# Nanobody swaps against an ArsR-type protein

The target was a helix-turn-helix ArsR-type domain-containing protein from Rhodobacterales.

Target sequence: MKHESHSPEDVDVFASQFAALGSEHRLSVLRTLVRAGPEGLSIGALGERCGITGSTLTHHMKILAAAGLVTQEKQGRSIICVAAEMDVMRALSDYLLSECCADCPTEKDADHG

Starting nanobody: EVQLVESGGGLVQPGRSLTLSCAASGFRLSLRPTGWYRQAPGKQRELVAAIFNRNTEYIDSVRGRFTISRDNAKNSIYLQMNSLRPEDTALYYCARGKGGNLNSVEYDYWGQGTQVTVSS

The two are predicted to dock like this:
């Protein structure tokens, strides 16, 4: 199986996601939800943990959701917030970190052929 | 290049089951919403089911009978269709969304479709 670099279409997803994370508040919100796991947090509990509440938190959640980094569900009077699954988070970080030095010369004679 | 290839359609009797598959290539299926649309003769294309993250959505007429699922390792989605009815007869399309909101997803790539015909 040949490993391909990310397609231009996936770059659009990653660009949106990095743009959404260009905020200290949104980084904090996302990281809080990642740490909470797949059960998520009510919006109230999320606000308490990250120190961002009210309409400010709602605004940030909308931006993160539009980028595909979080989801929200109403359950009665509560909104349950969940980070996107780990595959999404890993793909985003791997976009920057994978293929490190793919086009650079080998530092040593590492070819043992 | 982005490709979506549907399979599993066919002619079945009412009350029977069928599983549709959609294999995606050229993008990672888990990174964005994906789903199934259908178009019956003389009707507009309609969403059937969609999935993103751990969330799924269905139109009311299939809720409880159809189940969408995703296999990230195979980069594929599936539609399990139980208790099929003649009104489920349609061309079923696999589709890729751009955003993370299942309720307002804009879809930008479509497969060729696979025909499901439910009749005695």
């Amino acid at each position: 199986m040949k490993h391909e670099s990310h397609s231009p279409e996936d770059v659009d997803v990653f660009a949106s996601q990095f743009a959404a994370l260009g905020s200290e508040h949104r980084l904090s919100v996302l990281r809080t939800l990642v740490r909470a796991g797949p059960e998520g947090l009510s919006i109230g509990a999320l606000g308490e943990r990250c120190g961002i509440t009210g309409s400010t938190l709602t605004h940030h959640m909308k931006i993160l959701a539009a980028a595909g980094l979080v989801t929200q569900e109403k359950q009665g009077r509560s909104i349950i917030c969940v980070a996107a699954e780990m595959d999404v988070m890993r793909a985003l970080s791997d976009y920057l970190l994978s293929e490190c030095c793919a086009d650079c010369p080998t530092e040593k004679d590492a070819d043992h052929g | 290049e982005v490709q979506l290839v549907e399979s599993g359609g066919g002619l079945v009797q009412p009350g029977r089951s069928l599983t549709l598959s959609c294999a995606a290539s050229g993008f990672r299926l888990s990174l964005r919403p994906t789903g199934w649309y259908r178009q019956a003769p003389g009707k507009q294309r309609e969403l059937v089911a969609a999935i993103f993250n751990r969330n799924t959505e269905y139109i009311d007429s299939v809720r409880g009978r159809f189940t969408i699922s995703r296999d990230n390792a195979k980069n594929s989605i599936y539609l399990q269709m139980n208790s099929l009815r003649p009104e489920d007869t349609a061309l079923y399309y696999c589709a890729r969304g751009k955003g993370g909101n299942l309720n307002s997803v804009e879809y930008d790539y479509w497969g060729q479709g696979t025909q499901v015909t439910v009749s005695s």

The site on the target combined acidic residues (Glu9, Asp10, Asp12, Glu85, Asp87), nonpolar helix surfaces (Val13, Phe14, Val88, Ala91) and a stretch of small residues from Ala65 to Gly68. The nanobody initially engaged it mainly through two binding loops, CDR1 and CDR2. Numbering is sequential along each chain.

Structures were modelled rather than measured, and computation alone decided whether a swap strengthened, weakened or maintained predicted binding. Every swap was in the nanobody. Each design was compared with the parent sequence, the best so far, and was carried forward only if it outperformed it.

## Tryptophan in place of Arg32, glutamine in place of Asn101

This design underperformed in silico. Arg32 had formed salt bridges with target Asp10 and Asp12, while Asn101 only grazed target Ala65. No reliable pose emerged; the lost positive charge was a plausible cause, though not isolated.

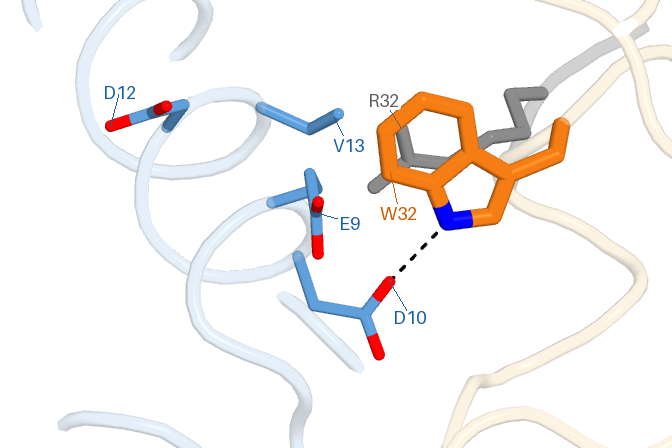
Tryptophan (orange) in place of Arg32 (gray), with target Glu9, Asp10 and Asp12 (blue). The close-ups each come from a single predicted structure, whose polar contacts are dashed; the text follows the consensus of the predictions, so the two can differ.

## Glutamate in place of Arg28, tyrosine in place of Arg54, serine in place of Tyr109

Predicted affinity was lower. The original residues had lain near target Asp10, Glu85 and Glu9, respectively. The complex could not be modelled confidently, but removing two positive charges and adding a negative one probably suited this acidic surface poorly.

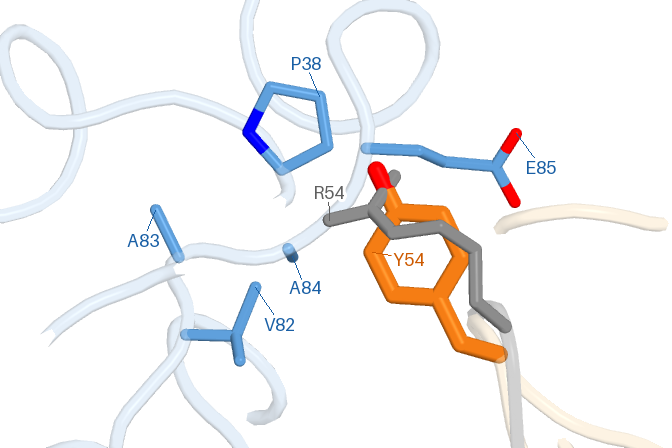
Tyrosine in place of Arg54, with target Pro38 and Glu85.

## Isoleucine in place of Arg28, threonine in place of Asn53, leucine in place of Gly100

Predicted affinity was essentially unchanged. Ile28 kept the backbone hydrogen bond to target Asp10, and Leu100 reached target Val13 and Ala67. Losses may have offset that gain: Thr53 lacked contact with target Thr71, and binder Arg32 lost one salt bridge.

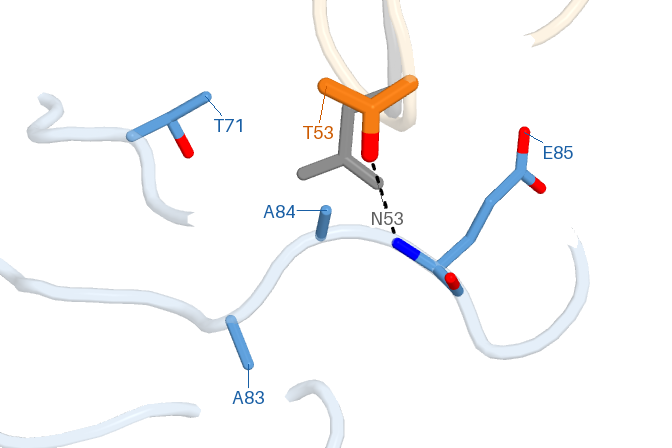
Threonine in place of Asn53, with target Thr71 and Ala84.

## Glutamate in place of Phe27

This single swap underperformed in silico. Phe27, in CDR1, had brushed target Ser7 and Asp10. A carboxylate there might be repelled, although no dependable structure was available to show it.

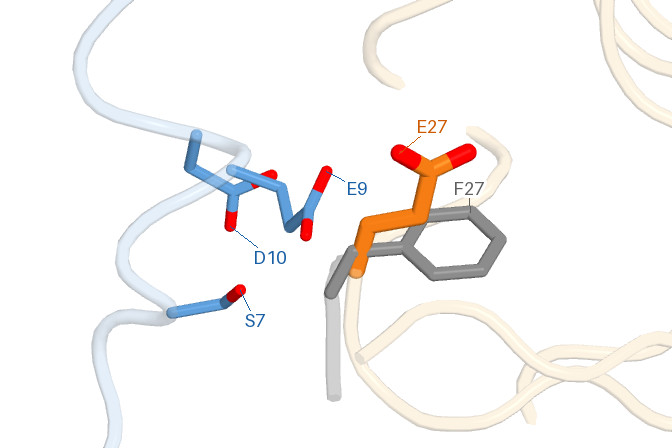
Glutamate in place of Phe27, with target Ser7, Glu9 and Asp10.

## Isoleucine in place of Asn55, alanine in place of Gly100

The pair outperformed in silico and became the parent sequence. Both positions had made only glancing contact. Now Ile55 in CDR2 rested against target Thr71 and Glu73, while Ala100 in CDR3 formed a backbone-to-backbone hydrogen bond with target Gly68. Either could have supplied the benefit.

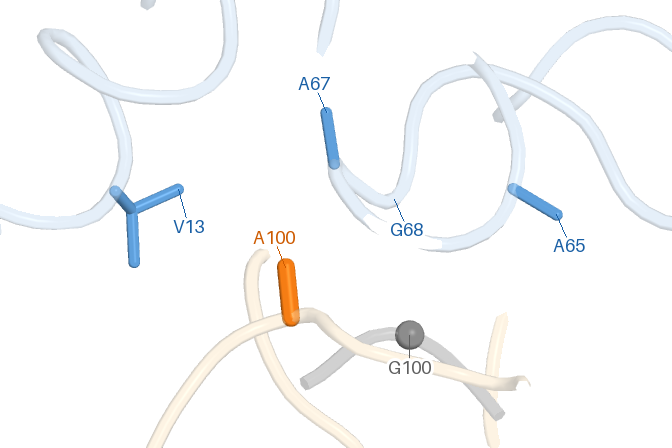
Alanine in place of Gly100, with target Val13 and Gly68.

## Threonine in place of Arg28

Predicted affinity fell. Threonine added a hydrogen bond to target Asp10 but gave up packing against target Ala91. Binder Arg32 lost its bridge to that aspartate, and binder Ser30 lost target Asp87, so the new bond apparently did not repay its cost.

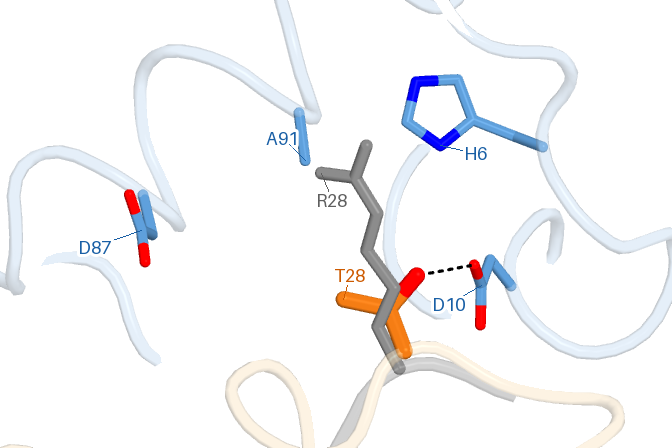
Threonine in place of Arg28, with target Asp10 and Ala91.

## Glutamine in place of Asn53

This design roughly matched the parent sequence in silico. The longer amide kept packing against target Thr71 and Ala84 and bonding to the target's Glu85 backbone. Two other hydrogen bonds disappeared, seemingly at little net cost.

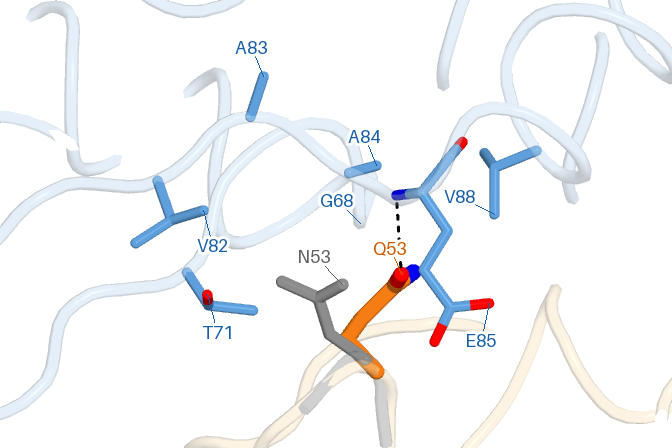
Glutamine in place of Asn53, with target Thr71, Ala84 and Glu85.

## Proline in place of Arg28, aspartate in place of Asn101

Predicted affinity was far lower, with no trustworthy pose. The old residues had used their backbones to bond to target Asp10 and Ala66, respectively. Proline lacks an amide hydrogen and restricts loop shape, which may have disrupted CDR1.

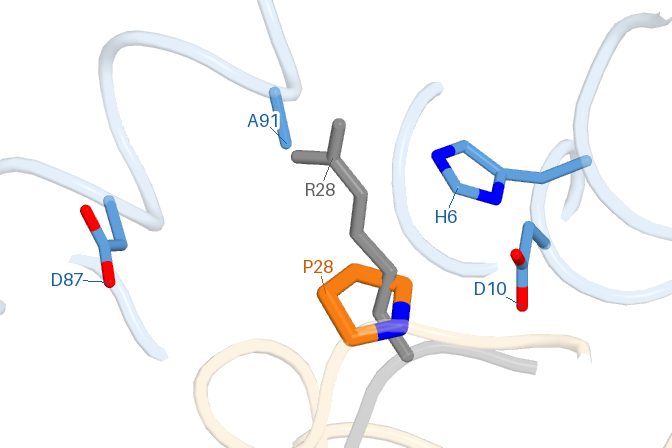
Proline in place of Arg28, with target Asp10 and Ala91.

## Histidine in place of Arg32

This swap alone underperformed severely in silico. Arginine had bridged target Asp10 and Asp12, bonded to the target's Glu9 backbone and touched target Val13. Histidine, shorter and mostly neutral, probably could not do the same, and no convincing complex emerged.

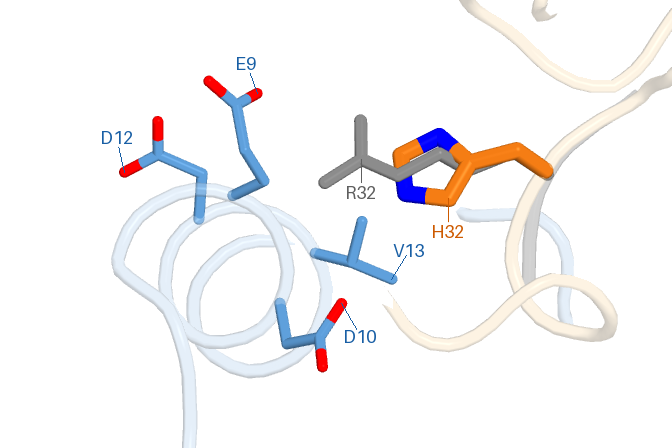
Histidine in place of Arg32, with target Asp10 and Asp12.

## Glutamate in place of Phe27, serine in place of Arg32

Predicted affinity dropped sharply, and the nanobody could not be placed reliably. The swaps removed the partner of target Asp10 and Asp12 and put an acid nearby, plausibly turning attraction into repulsion.

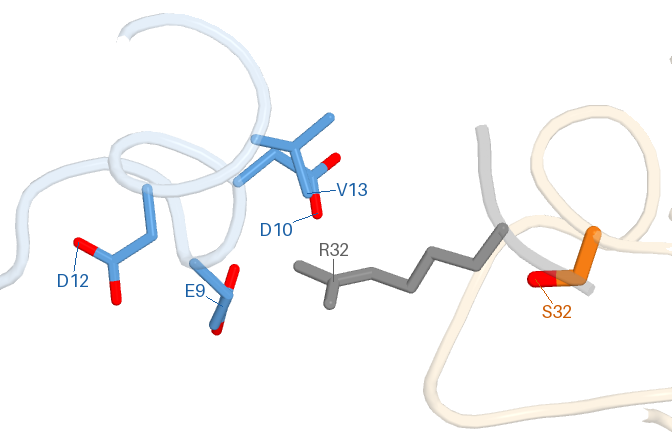
Serine in place of Arg32, with target Asp10 and Asp12.

## Lysine in place of Phe27, histidine in place of Asn53, leucine in place of Asn103

The trio underperformed in silico. Lys27 bridged target Asp10 and Asp12, but binder Arg32 lost both bridges, suggesting that the added charge merely competed. His53 kept its packing without asparagine's hydrogen bonds, and Leu103 lost a bond to the target's Lys62 backbone.

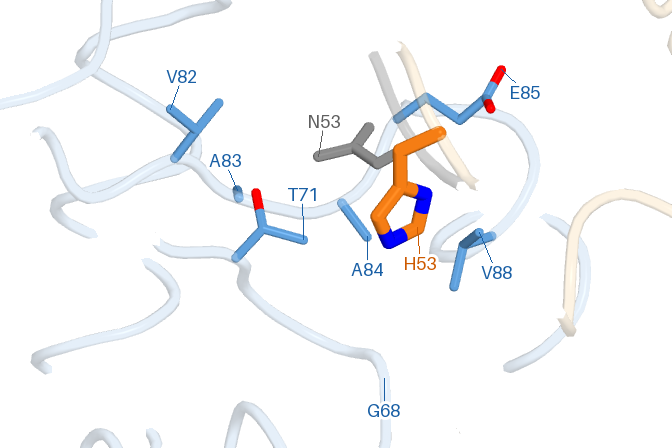
Histidine in place of Asn53, with target Thr71 and Ala84.

## Serine in place of Gly26, arginine in place of Ser30, phenylalanine in place of Asn53

Predicted affinity was much lower. Gly26 had skimmed target Glu9, while Ser30 and Asn53 had hydrogen-bonded to target Asp87 and Thr71, respectively. Without a credible pose, the contacts could not identify the cause.

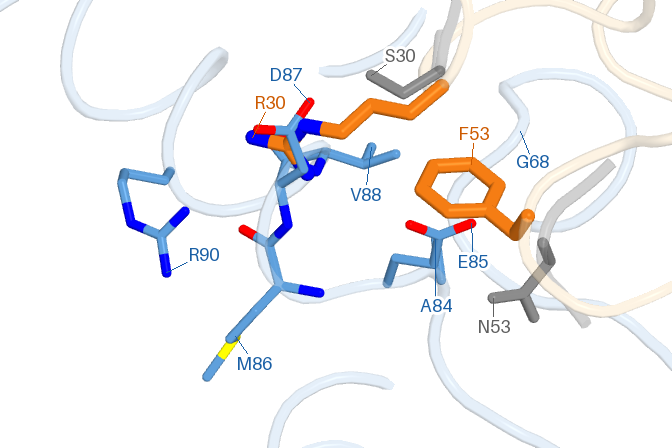
Phenylalanine in place of Asn53 and arginine in place of Ser30, overlaid on the earlier pose, with target Ala84, Glu85 and Asp87.

## Phenylalanine in place of Ser30

Predicted affinity was higher, and this design became the parent sequence. Serine's hydrogen bond to target Asp87 gave way to a ring lying across target Asp87, Val88 and Ala91. Covering that partly nonpolar helix face probably helped, while binder Asn72, in the framework, supplied the aspartate with another hydrogen bond.

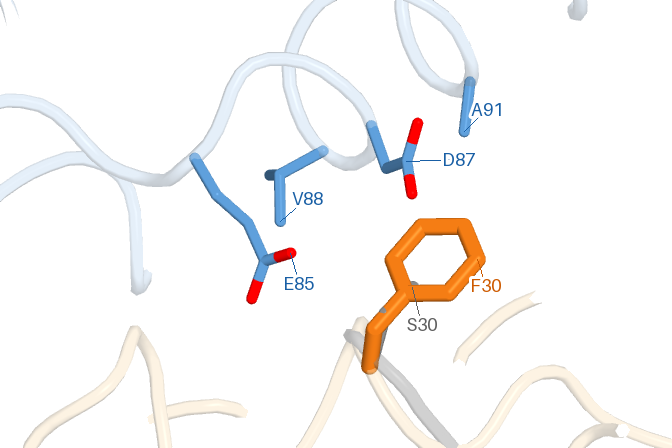
Phenylalanine in place of Ser30, with target Asp87, Val88 and Ala91.

## Leucine in place of Arg28, glutamine in place of Asn53, aspartate in place of Asn101

Together these outperformed in silico, and all three entered the parent sequence. Leu28 kept the backbone bond to target Asp10 and replaced a salt bridge with packing, perhaps freeing that aspartate for binder Arg32, which regained its bridge. Gln53 retained most contacts, and Asp101 still lay against target Ala66. No single swap could be credited.

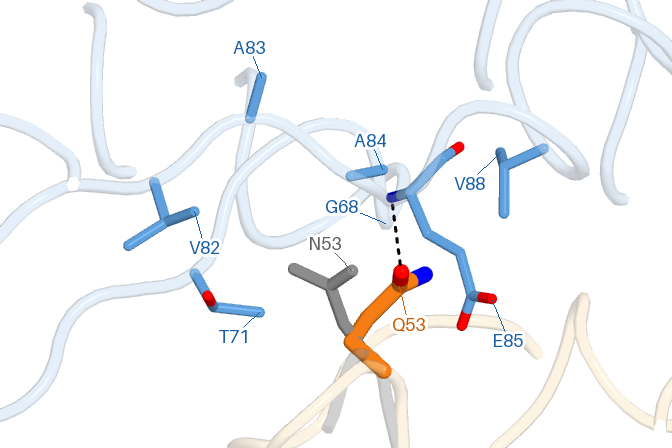
Glutamine in place of Asn53, with target Thr71, Ala84 and Glu85.

## Serine in place of Leu28, glycine in place of Arg54, aspartate in place of Glu106

This design underperformed greatly in silico. Ser28 traded packing for a hydrogen bond to target Asp10, and binder Arg32 lost its bridge there, echoing the threonine swap. Gly54 gave up only faint contacts, and position 106 had no stable ones either way.

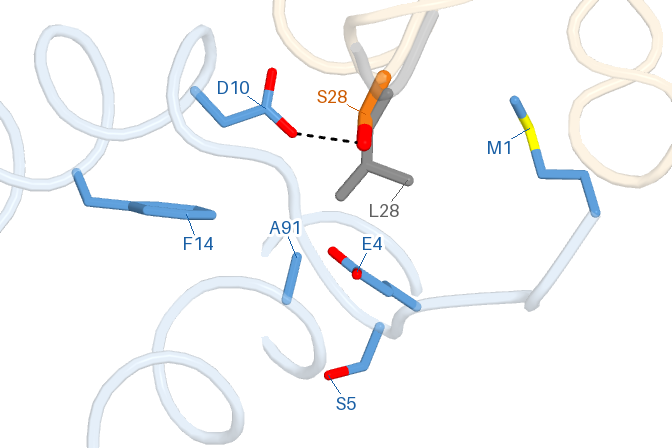
Serine in place of Leu28, with target Asp10 and Phe14.

## Valine in place of Phe30, phenylalanine in place of Leu31, glutamine in place of Ala100

Predicted affinity fell steeply. Val30 no longer reached target Asp87 or Ala91. Phe31 and Gln100 touched more of the target than their predecessors, yet binder Arg32 lost both salt bridges, possibly crowded out by the added bulk.

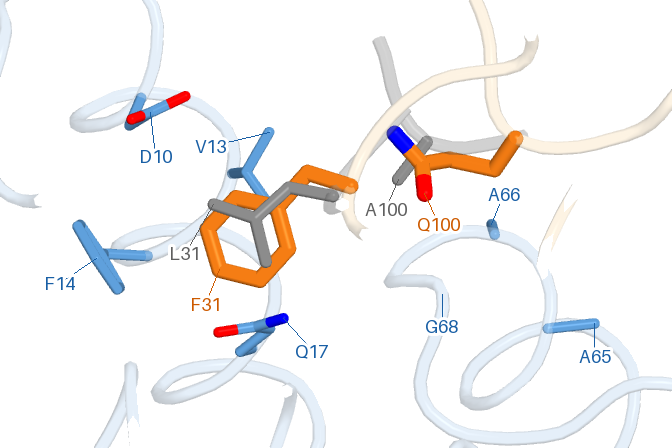
Phenylalanine in place of Leu31 and glutamine in place of Ala100, with target Val13, Phe14 and Ala66.

## Isoleucine in place of Leu102

Predicted affinity stayed about level. Neither isomer made lasting target contact from this CDR3 position, which probably explained the tolerance.

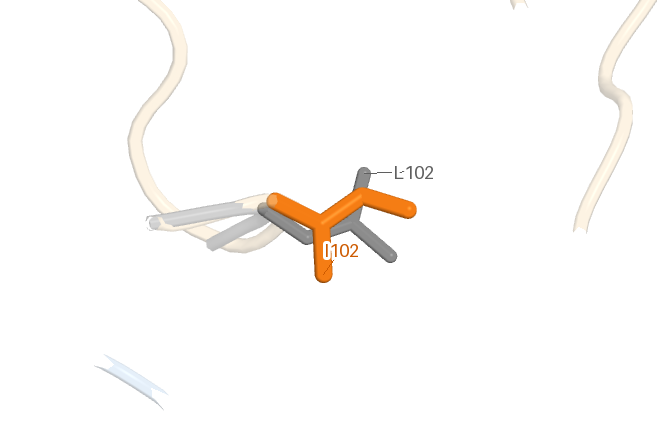
Isoleucine in place of Leu102, with no target residue close enough to draw.

## Lysine in place of Leu31, tyrosine in place of Phe52, valine in place of Ala100

The combination underperformed by a wide margin in silico, leaving the pose uncertain. Leu31 had nestled against target Phe14 and Val88, where burying a charge would likely be costly. Larger side chains at the other positions, beside target Gly68 and Val13, may also have contributed.

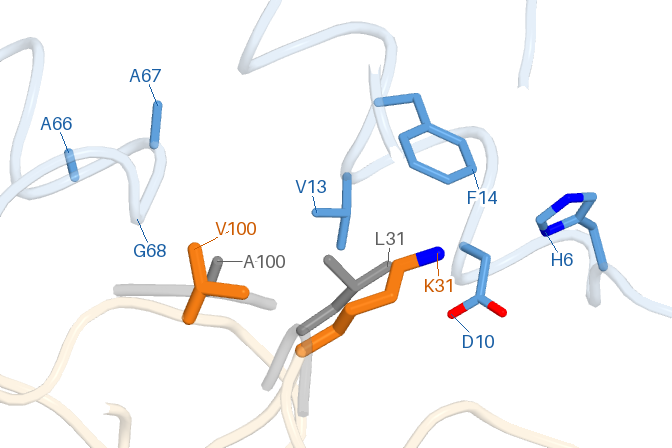
Lysine in place of Leu31 and valine in place of Ala100, with target Val13 and Phe14.

## Threonine in place of Leu28, asparagine in place of Phe30, leucine in place of Ala100

Predicted affinity was far lower. Asn30 scarcely met the helix that phenylalanine had covered, and Thr28 again bonded to target Asp10 while binder Arg32 lost that bridge. Leu100 added contact with target Ala67, apparently too little to compensate.

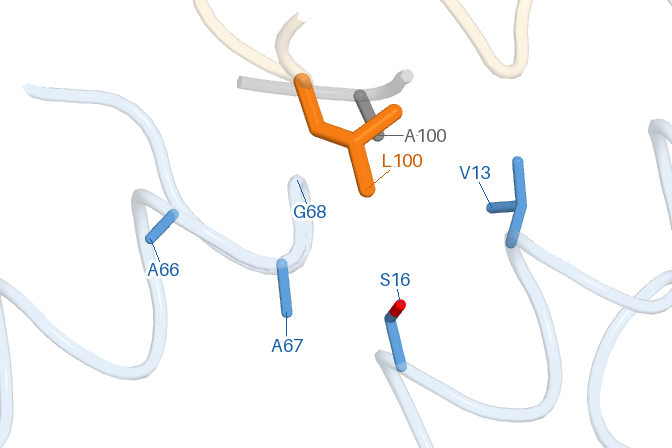
Leucine in place of Ala100, with target Val13 and Ala67.

## What the predictions favored

The best design carried Leu28, Phe30, Gln53, Ile55, Ala100 and Asp101. It far outperformed the starting nanobody in silico, although its interface was modelled with only moderate confidence.

Final nanobody: EVQLVESGGGLVQPGRSLTLSCAASGFLLFLRPTGWYRQAPGKQRELVAAIFQRITEYIDSVRGRFTISRDNAKNSIYLQMNSLRPEDTALYYCARGKGADLNSVEYDYWGQGTQVTVSS

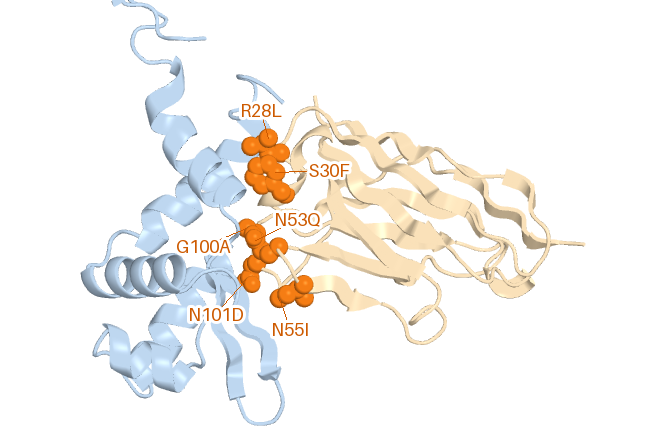
The final complex, with the target pale blue, the nanobody pale orange and changed side chains as orange spheres.

CDR1 carried much of the interface. The predictions favored arginine at binder position 32, facing target Asp10 and Asp12, and phenylalanine at 30, over target Val88 and Ala91. Less directly, combined swaps supported leucine at 28 and 31, isoleucine at 55 and a small alanine at 100. Either asparagine or glutamine served at 53.

The predictions argued against replacing binder Arg32 or placing an acid at 27 or a short hydroxyl side chain at 28. Proline at 28 and lysine or phenylalanine at 31 were also suspect, though tried only in combinations. Overall, they favored added nonpolar packing that left binder Arg32 paired with the target's acidic patch.